A tryptophan in a loop, flanked by a proline and a phenylalanine, marks this binding site on a glyoxalase superfamily protein from Bdellovibrio. Facing it is a helical minibinder of 72 residues. All structures and binding effects described here are computed, and only experiments could confirm them.

The target sequence: MTRSRIESLKTRAKLLQKSKAKNGEQIQLKDALNKIANLSGFENWRELKHTLEVNDLLINPRGRGPQTLPWFKSYAEALAFRDESNGILVPYQKDFFVADEDYLKALNLDAQDPDLLKVGRNWAEPKDKAAWERLLQRMTKES

The starting binder: SPLTLVESYRLMKRLLKLLRRALADGADSGVDPDEIIRLYRRSVRAYRRYGSSFRRQFRVIRRDYRRFLRAR

Predicted structure:
């Protein structure tokens, strides 16, 4: 899924590069990729790719999606539910869901992981970016 | 009085655990069938009240509840 989206976006970038060349403008593929990222609301290609890869990890942990978790369109409602349930707010695209310990296990995370404490219970606004990147690395590890 | 959103989530989570035990272990599960039915009825009311938040969760519950009824 994410690999297919990334390849589709790369194809769009190659087409943009060809279109520019037909109009006498040579650009590198890197520049075309960054333009595609800008049109999608991202600062550059690296940021877009990272975001898509993170989203894929969060929505399909080990083949099990968050089907049994509550979902919210409102950030405020998700925060309120997180506080009452003592859960973790997880962003996905324009929506949010609130995770529990079973979801953390599906991500191959220990509920007592010190990096979870550093990141906090709102993954839309991690308190510690380095801790967040370490958690992401553990999520990508094969079991 | 009606359940809150969080209480409804916890009720549905408990119901799903009971359903999975009953489907896996059958008569040896020790699960009271009347408790499953009562929790399911409450889950339907919670879904009607909070629908969009529980759509995915209730779909799983309804599927497993139907299997539970057929296995009885």
């Amino acid at each position: 899924m994410t690999r297919s989206r990334i390849e589709s976006l790369k194809t769009r970038a190659k087409l943009l590069q060809k279109s520019k060349a037909k109009n006498g403008e040579q650009i590198q593929l890197k520049d075309a990729l960054n333009k595609i990222a800008n049109l999608s609301g991202f600062e550059n290609w690296r940021e877009l790719k990272h975001t898509l890869e993170v989203n894929d990890l969060l929505i399909n942990p080990r083949g099990r999606g968050p089907q049994t978790l509550p979902w919210f369109k409102s950030y405020a409602e998700a925060l309120a539910f997180r506080d009452e349930s003592n859960g973790i707010l997880v962003p996905y695209q324009k929506d949010f869901f609130v995770a529990d310990e079973d979801y953390l296990k599906a991500l191959n995370l220990d509920a007592q992981d010190p990096d979870l404490l550093k990141v906090g219970r709102n993954w839309a606004e991690p308190k510690d970016k380095a801790a967040w990147e370490r958690l992401l690395q553990r999520m990508t590890k094969e079991s | 009085s009606p359940l809150t959103l969080v209480e409804s989530y916890r009720l549905m989570k408990r119901l799903l655990k009971l359903l999975r035990r009953a489907l896996a272990d059958g008569a040896d599960s020790g699960v009271d069938p009347d408790e499953i039915i009562r929790l399911y009825r409450r889950s339907v009311r919670a879904y009607r009240r909070y629908g969009s938040s529980f759509r995915r969760q209730f779909r799983v519950i309804r599927r497993d509840y139907r299997r539970f009824l057929r296995a009885r």

On the binder's first helix, L5, V6 and Y9 surround the target's F81, while Y9 and K13 reach the target's D100. On its third helix, S53, F54, R56 and Q57 follow the target loop from Q67 to that tryptophan, W71. Each step makes replacements in the best binder so far, called the parent sequence.

Is L5Y+R56H an upgrade over the starting binder? No, it is a predicted downgrade. L5 lies against the target's F72 and F81, and R56 against its Q67 and W71. The variant cannot be placed reliably, and neither replacement can be blamed alone.

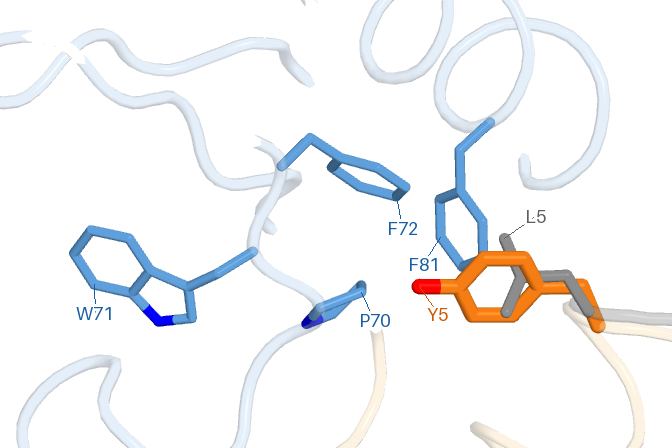
L5Y near target P70, W71, F72 and F81, with the old side chain gray, the new one orange and target residues blue. These views use one predicted model apiece and draw its polar contacts as dashes; the text goes by what most predictions agree on, which may be fewer bonds.

Does S53A strengthen binding? Yes, modelled binding strengthens, and this becomes the parent sequence. Alanine keeps the backbone hydrogen bond to the target's W71 and adds contact with its F72. A methyl group probably suits that aromatic neighbour better than a polar hydroxyl does.

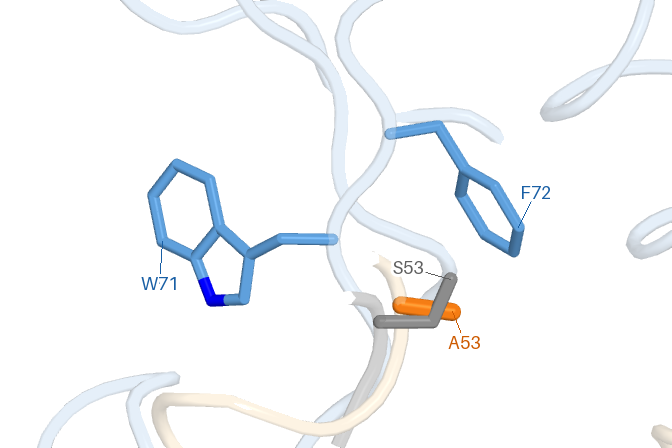
S53A beside target W71 and F72.

Does the S52I variant lose affinity? Yes, a loss is predicted, so serine stays. Both side chains only graze the target's W71 from the third helix, leaving the decline unexplained.

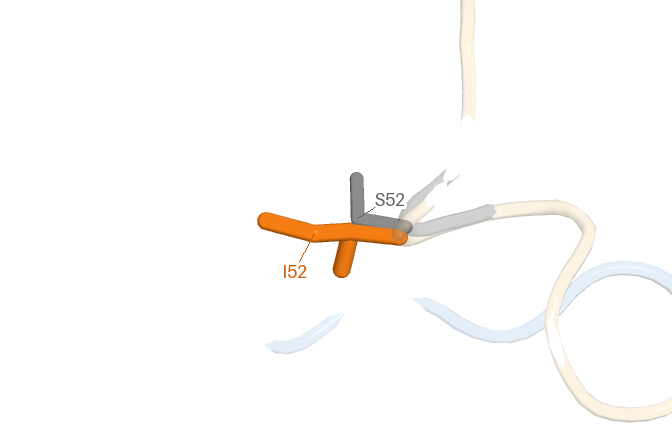
S52I, with no target residue near enough to draw.

Is R10Y+K13R+R20K+S52E an upgrade over the parent sequence? No, it is computed to be a downgrade. In the parent, K13 forms salt bridges with the target's D100 and D102, R20 sits against the target's similarly charged R64, and R10 and S52 hardly participate. No dependable bound structure emerges to show which replacement hurts.

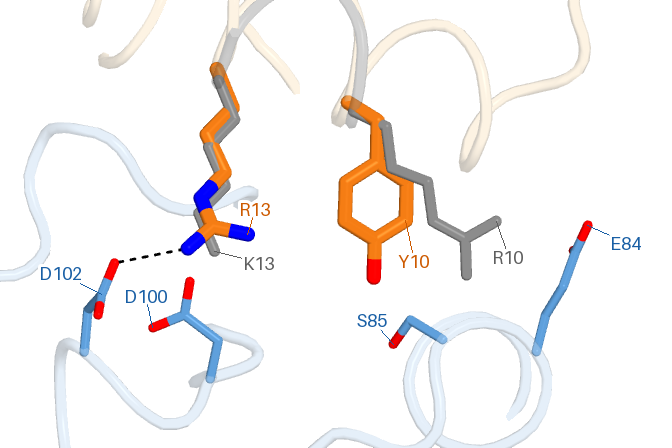
K13R and R10Y near target E84, S85, D100 and D102.

Does Q57M strengthen binding? Yes, predicted binding becomes much stronger, and the replacement is kept. Methionine gives up glutamine's hydrogen bond to the target's T68 backbone, but still rests on T68 and retains the backbone bond to the target's Q67. A flexible, nonpolar chain may fit here while costing less to strip of water than an amide.

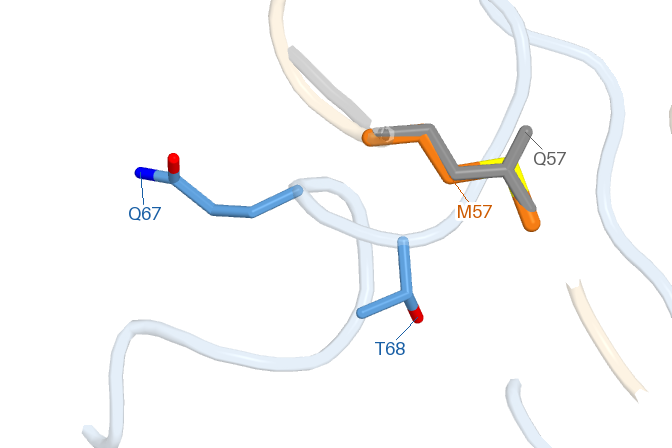
Q57M beside target Q67 and T68.

Does the R56W variant lose affinity? No, computed affinity is roughly preserved, and the parent sequence stands. Tryptophan lies against the target's Q67 and W71 just as arginine does, so the large ring apparently adds little.

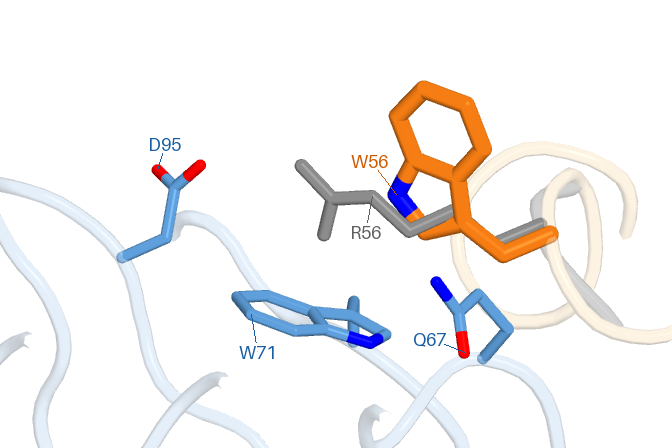
R56W near target Q67, W71 and D95.

Is R10M+R56M an upgrade? No, the prediction is a downgrade. Position 10 loses its faint contact with the target's E84 and S85, while M56 still meets the target's Q67 and W71. Removing two positive charges near acidic target residues may be the cost, though their separate effects are unknown.

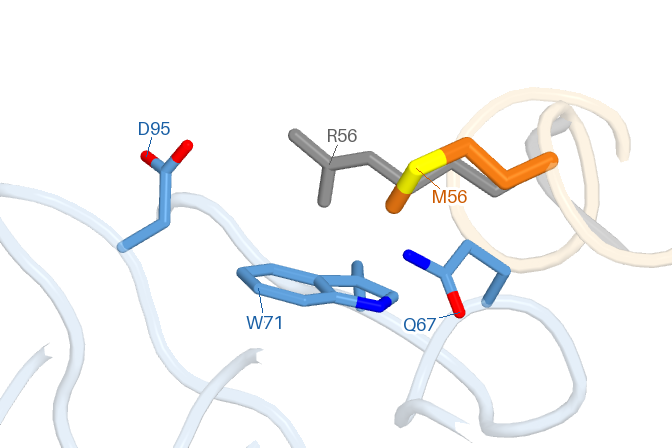
R56M near target Q67, W71 and D95.

Does A53S+M57I strengthen binding? No, modelled binding gets weaker. Both positions keep their backbone bonds and packing partners, while the binder's Y9 moves its hydrogen bond from the target's D100 to the T68 backbone. Serine has already fared worse than alanine at 53, and branched isoleucine may also fit less comfortably at 57.

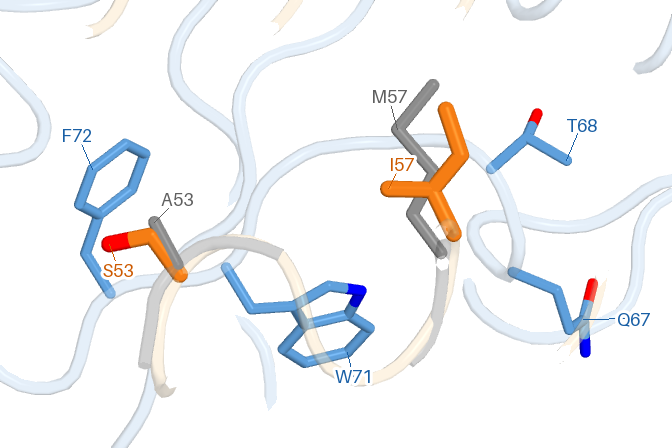
A53S and M57I along target Q67, T68, W71 and F72.

Does the Y9L+K13M+F54H+R56G variant lose affinity? Yes, the predicted loss is large, with no convincing placement on the target. The replacements remove both groups that bond to the target's D100 and alter the side chains covering its P70 and W71. Several supports probably fail together.

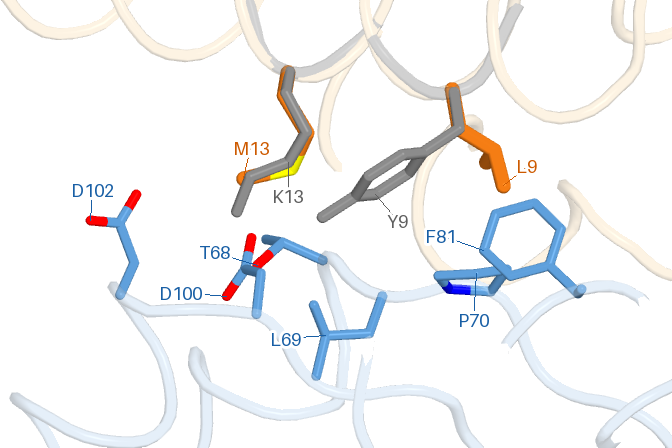
Y9L and K13M, laid onto the earlier design's pose, near target P70, F81, D100 and D102.

Is Y9M alone an upgrade? No, it is a steep computed downgrade. Methionine still touches the target's P70 and F81 but lacks both the ring and the hydrogen bond to its D100. New contacts, from binder R56 to target D95 and from binder M57 to target L69, do not compensate. A flat aromatic face plausibly matches the proline and phenylalanine better than a thin chain.

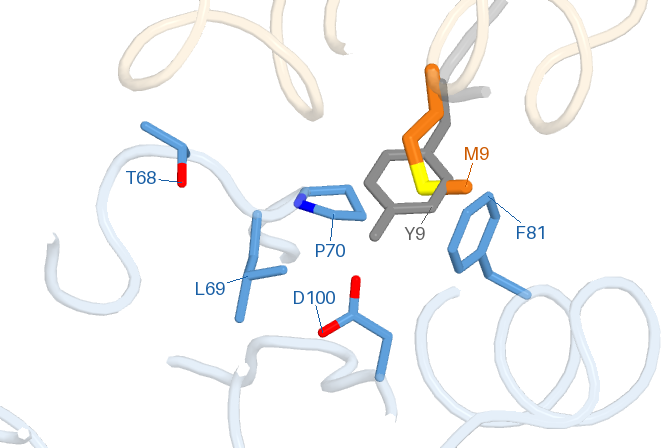
Y9M among target T68, L69, P70, F81 and D100.

Does L5H+Y9M+K17E+R56E strengthen binding? No, expected binding is far weaker, and the bound arrangement is uncertain. Besides repeating Y9M, this variant puts a polar histidine where L5 meets the target's aromatic rings. It also reverses two charges, including that of K17, which pairs with the target's D102, so repulsion may contribute.

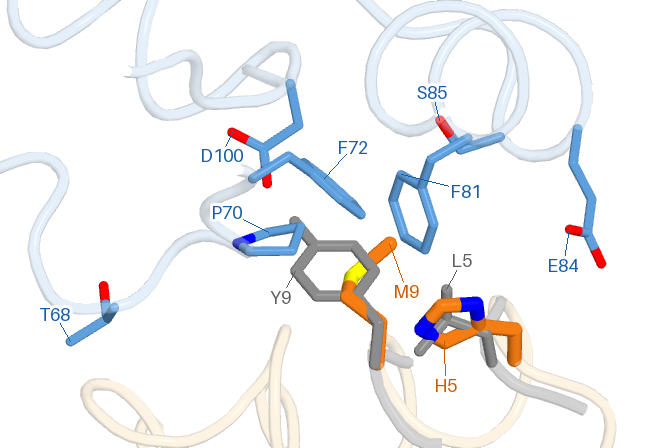
Y9M and L5H near target P70, F72, F81 and D100.

Does the S52W variant lose affinity? No, predicted affinity holds about level, and serine is retained. Where serine only brushes the target's W71, tryptophan reaches its F72 and K73. Extra contact at the rim need not translate into a better design.

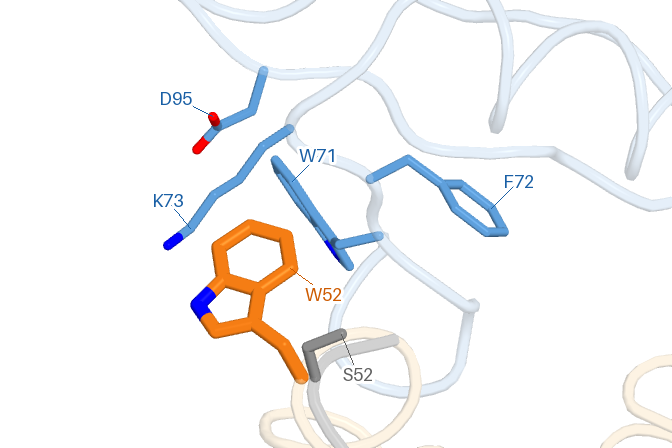
S52W near target W71, F72, K73 and D95.

Is Y9F+L16V an upgrade? Yes, it is a modelled upgrade, and both replacements enter the parent sequence. F9 loses the hydrogen bond to the target's D100 but keeps its P70 and F81 contacts and adds L69. V16 touches the target's T68 as leucine does, and binder K13 gains a salt bridge with target D102. The credit cannot be divided, but the ring at 9 appears to matter more than the hydroxyl.

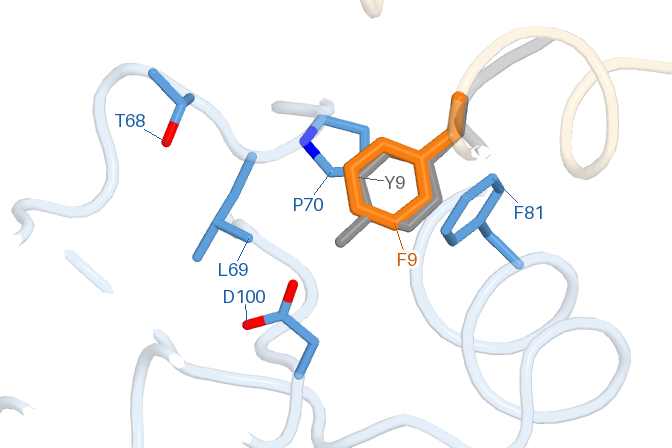
Y9F among target T68, L69, P70, F81 and D100.

Does F9W+A27D+A53S+M57Q strengthen binding? No, computed binding weakens sharply, leaving no trustworthy complex. Two earlier gains along the target loop are undone, and tryptophan may crowd the space against the target's L69, P70 and F81. A27 lies in a binder loop without lasting target contact.

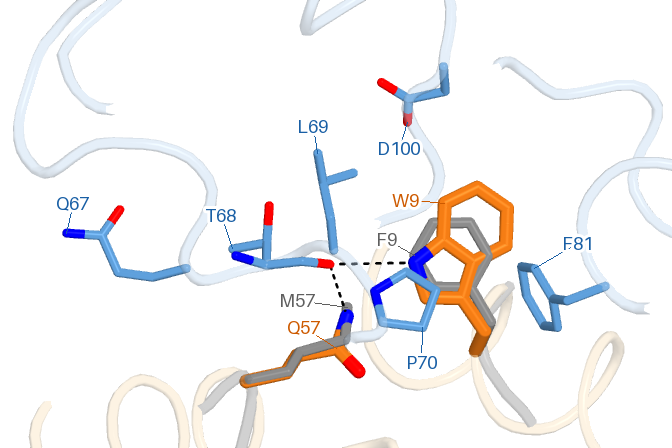
F9W and M57Q near target Q67, T68, L69, P70 and F81.

Does the V6R+R10L+A53D+R56L variant lose affinity? Yes, a heavy loss is predicted, and the binder finds no settled position. V6 normally nestles against the target's F81, E84 and S85, and A53 against its F72. Charges may be poorly tolerated in these close quarters, although losing R10 and R56 could also matter.

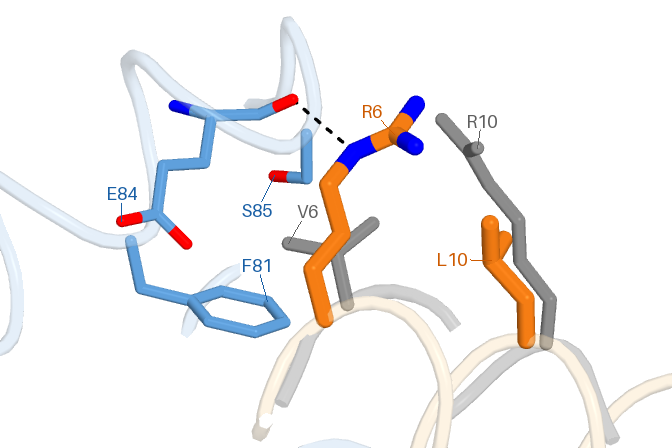
V6R and R10L near target F81, E84 and S85.

Is L5A+K17N+R20D+G51P an upgrade? Yes, it is a predicted upgrade, and all four are kept. On the first helix, D20 turns a like-charge encounter with the target's R64 into a salt bridge. A5 keeps contact with target F81 but releases F72, N17 gives up the bridge to target D102, and P51, like glycine, makes no consistent contact. The new charge pair is a plausible cause, but no step isolates it.

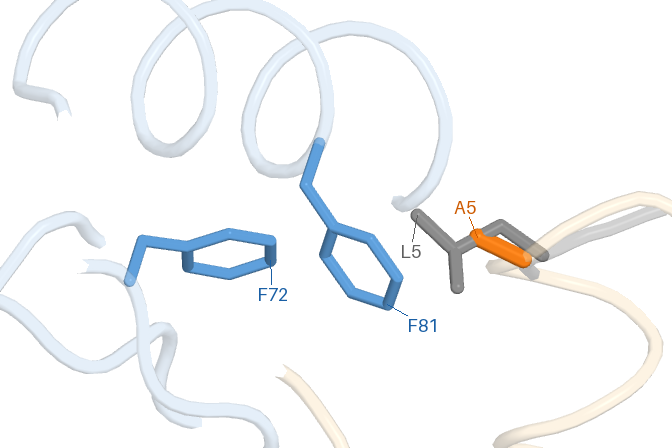
L5A beside target F72 and F81.

The best design carries L5A+Y9F+L16V+K17N+R20D+G51P+S53A+Q57M. It is predicted to bind far better than the starting binder, with a confidently modelled interface.

Its sequence: SPLTAVESFRLMKRLVNLLDRALADGADSGVDPDEIIRLYRRSVRAYRRYPSAFRRMFRVIRRDYRRFLRAR

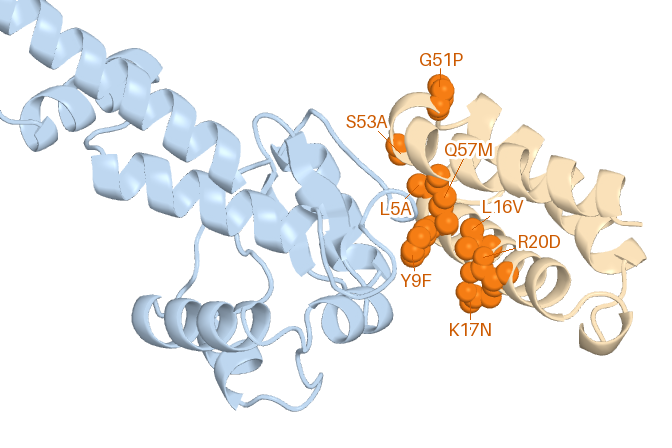
The final complex, with the target pale blue, the binder pale orange and side chains that differ from the start as orange spheres.

For this target, the predictions favor a nonpolar centre bordered by complementary charges. On the binder's first helix, that means a phenyl ring at 9 against the target's L69, P70 and F81, with compact nonpolar residues at 5 and 6. A positive residue at 13 meets the target's D100 and D102, and a negative one at 20 probably helps opposite its R64.

On the third helix, the predictions favor alanine at 53 and methionine at 57, whose backbones bond to the target's W71 and Q67. Binder F54 covers target P70, and binder V60 rests on target Q67 and T68. Arginine at 56 lies along the target's W71 and pairs with its D95, though tryptophan does about as well. The predictions argue against losing the ring at 9 or restoring polar side chains at 53 and 57. Less certainly, since the evidence comes from combined replacements, they discourage charges at 6 and 53 and acidic residues facing the target's aspartates.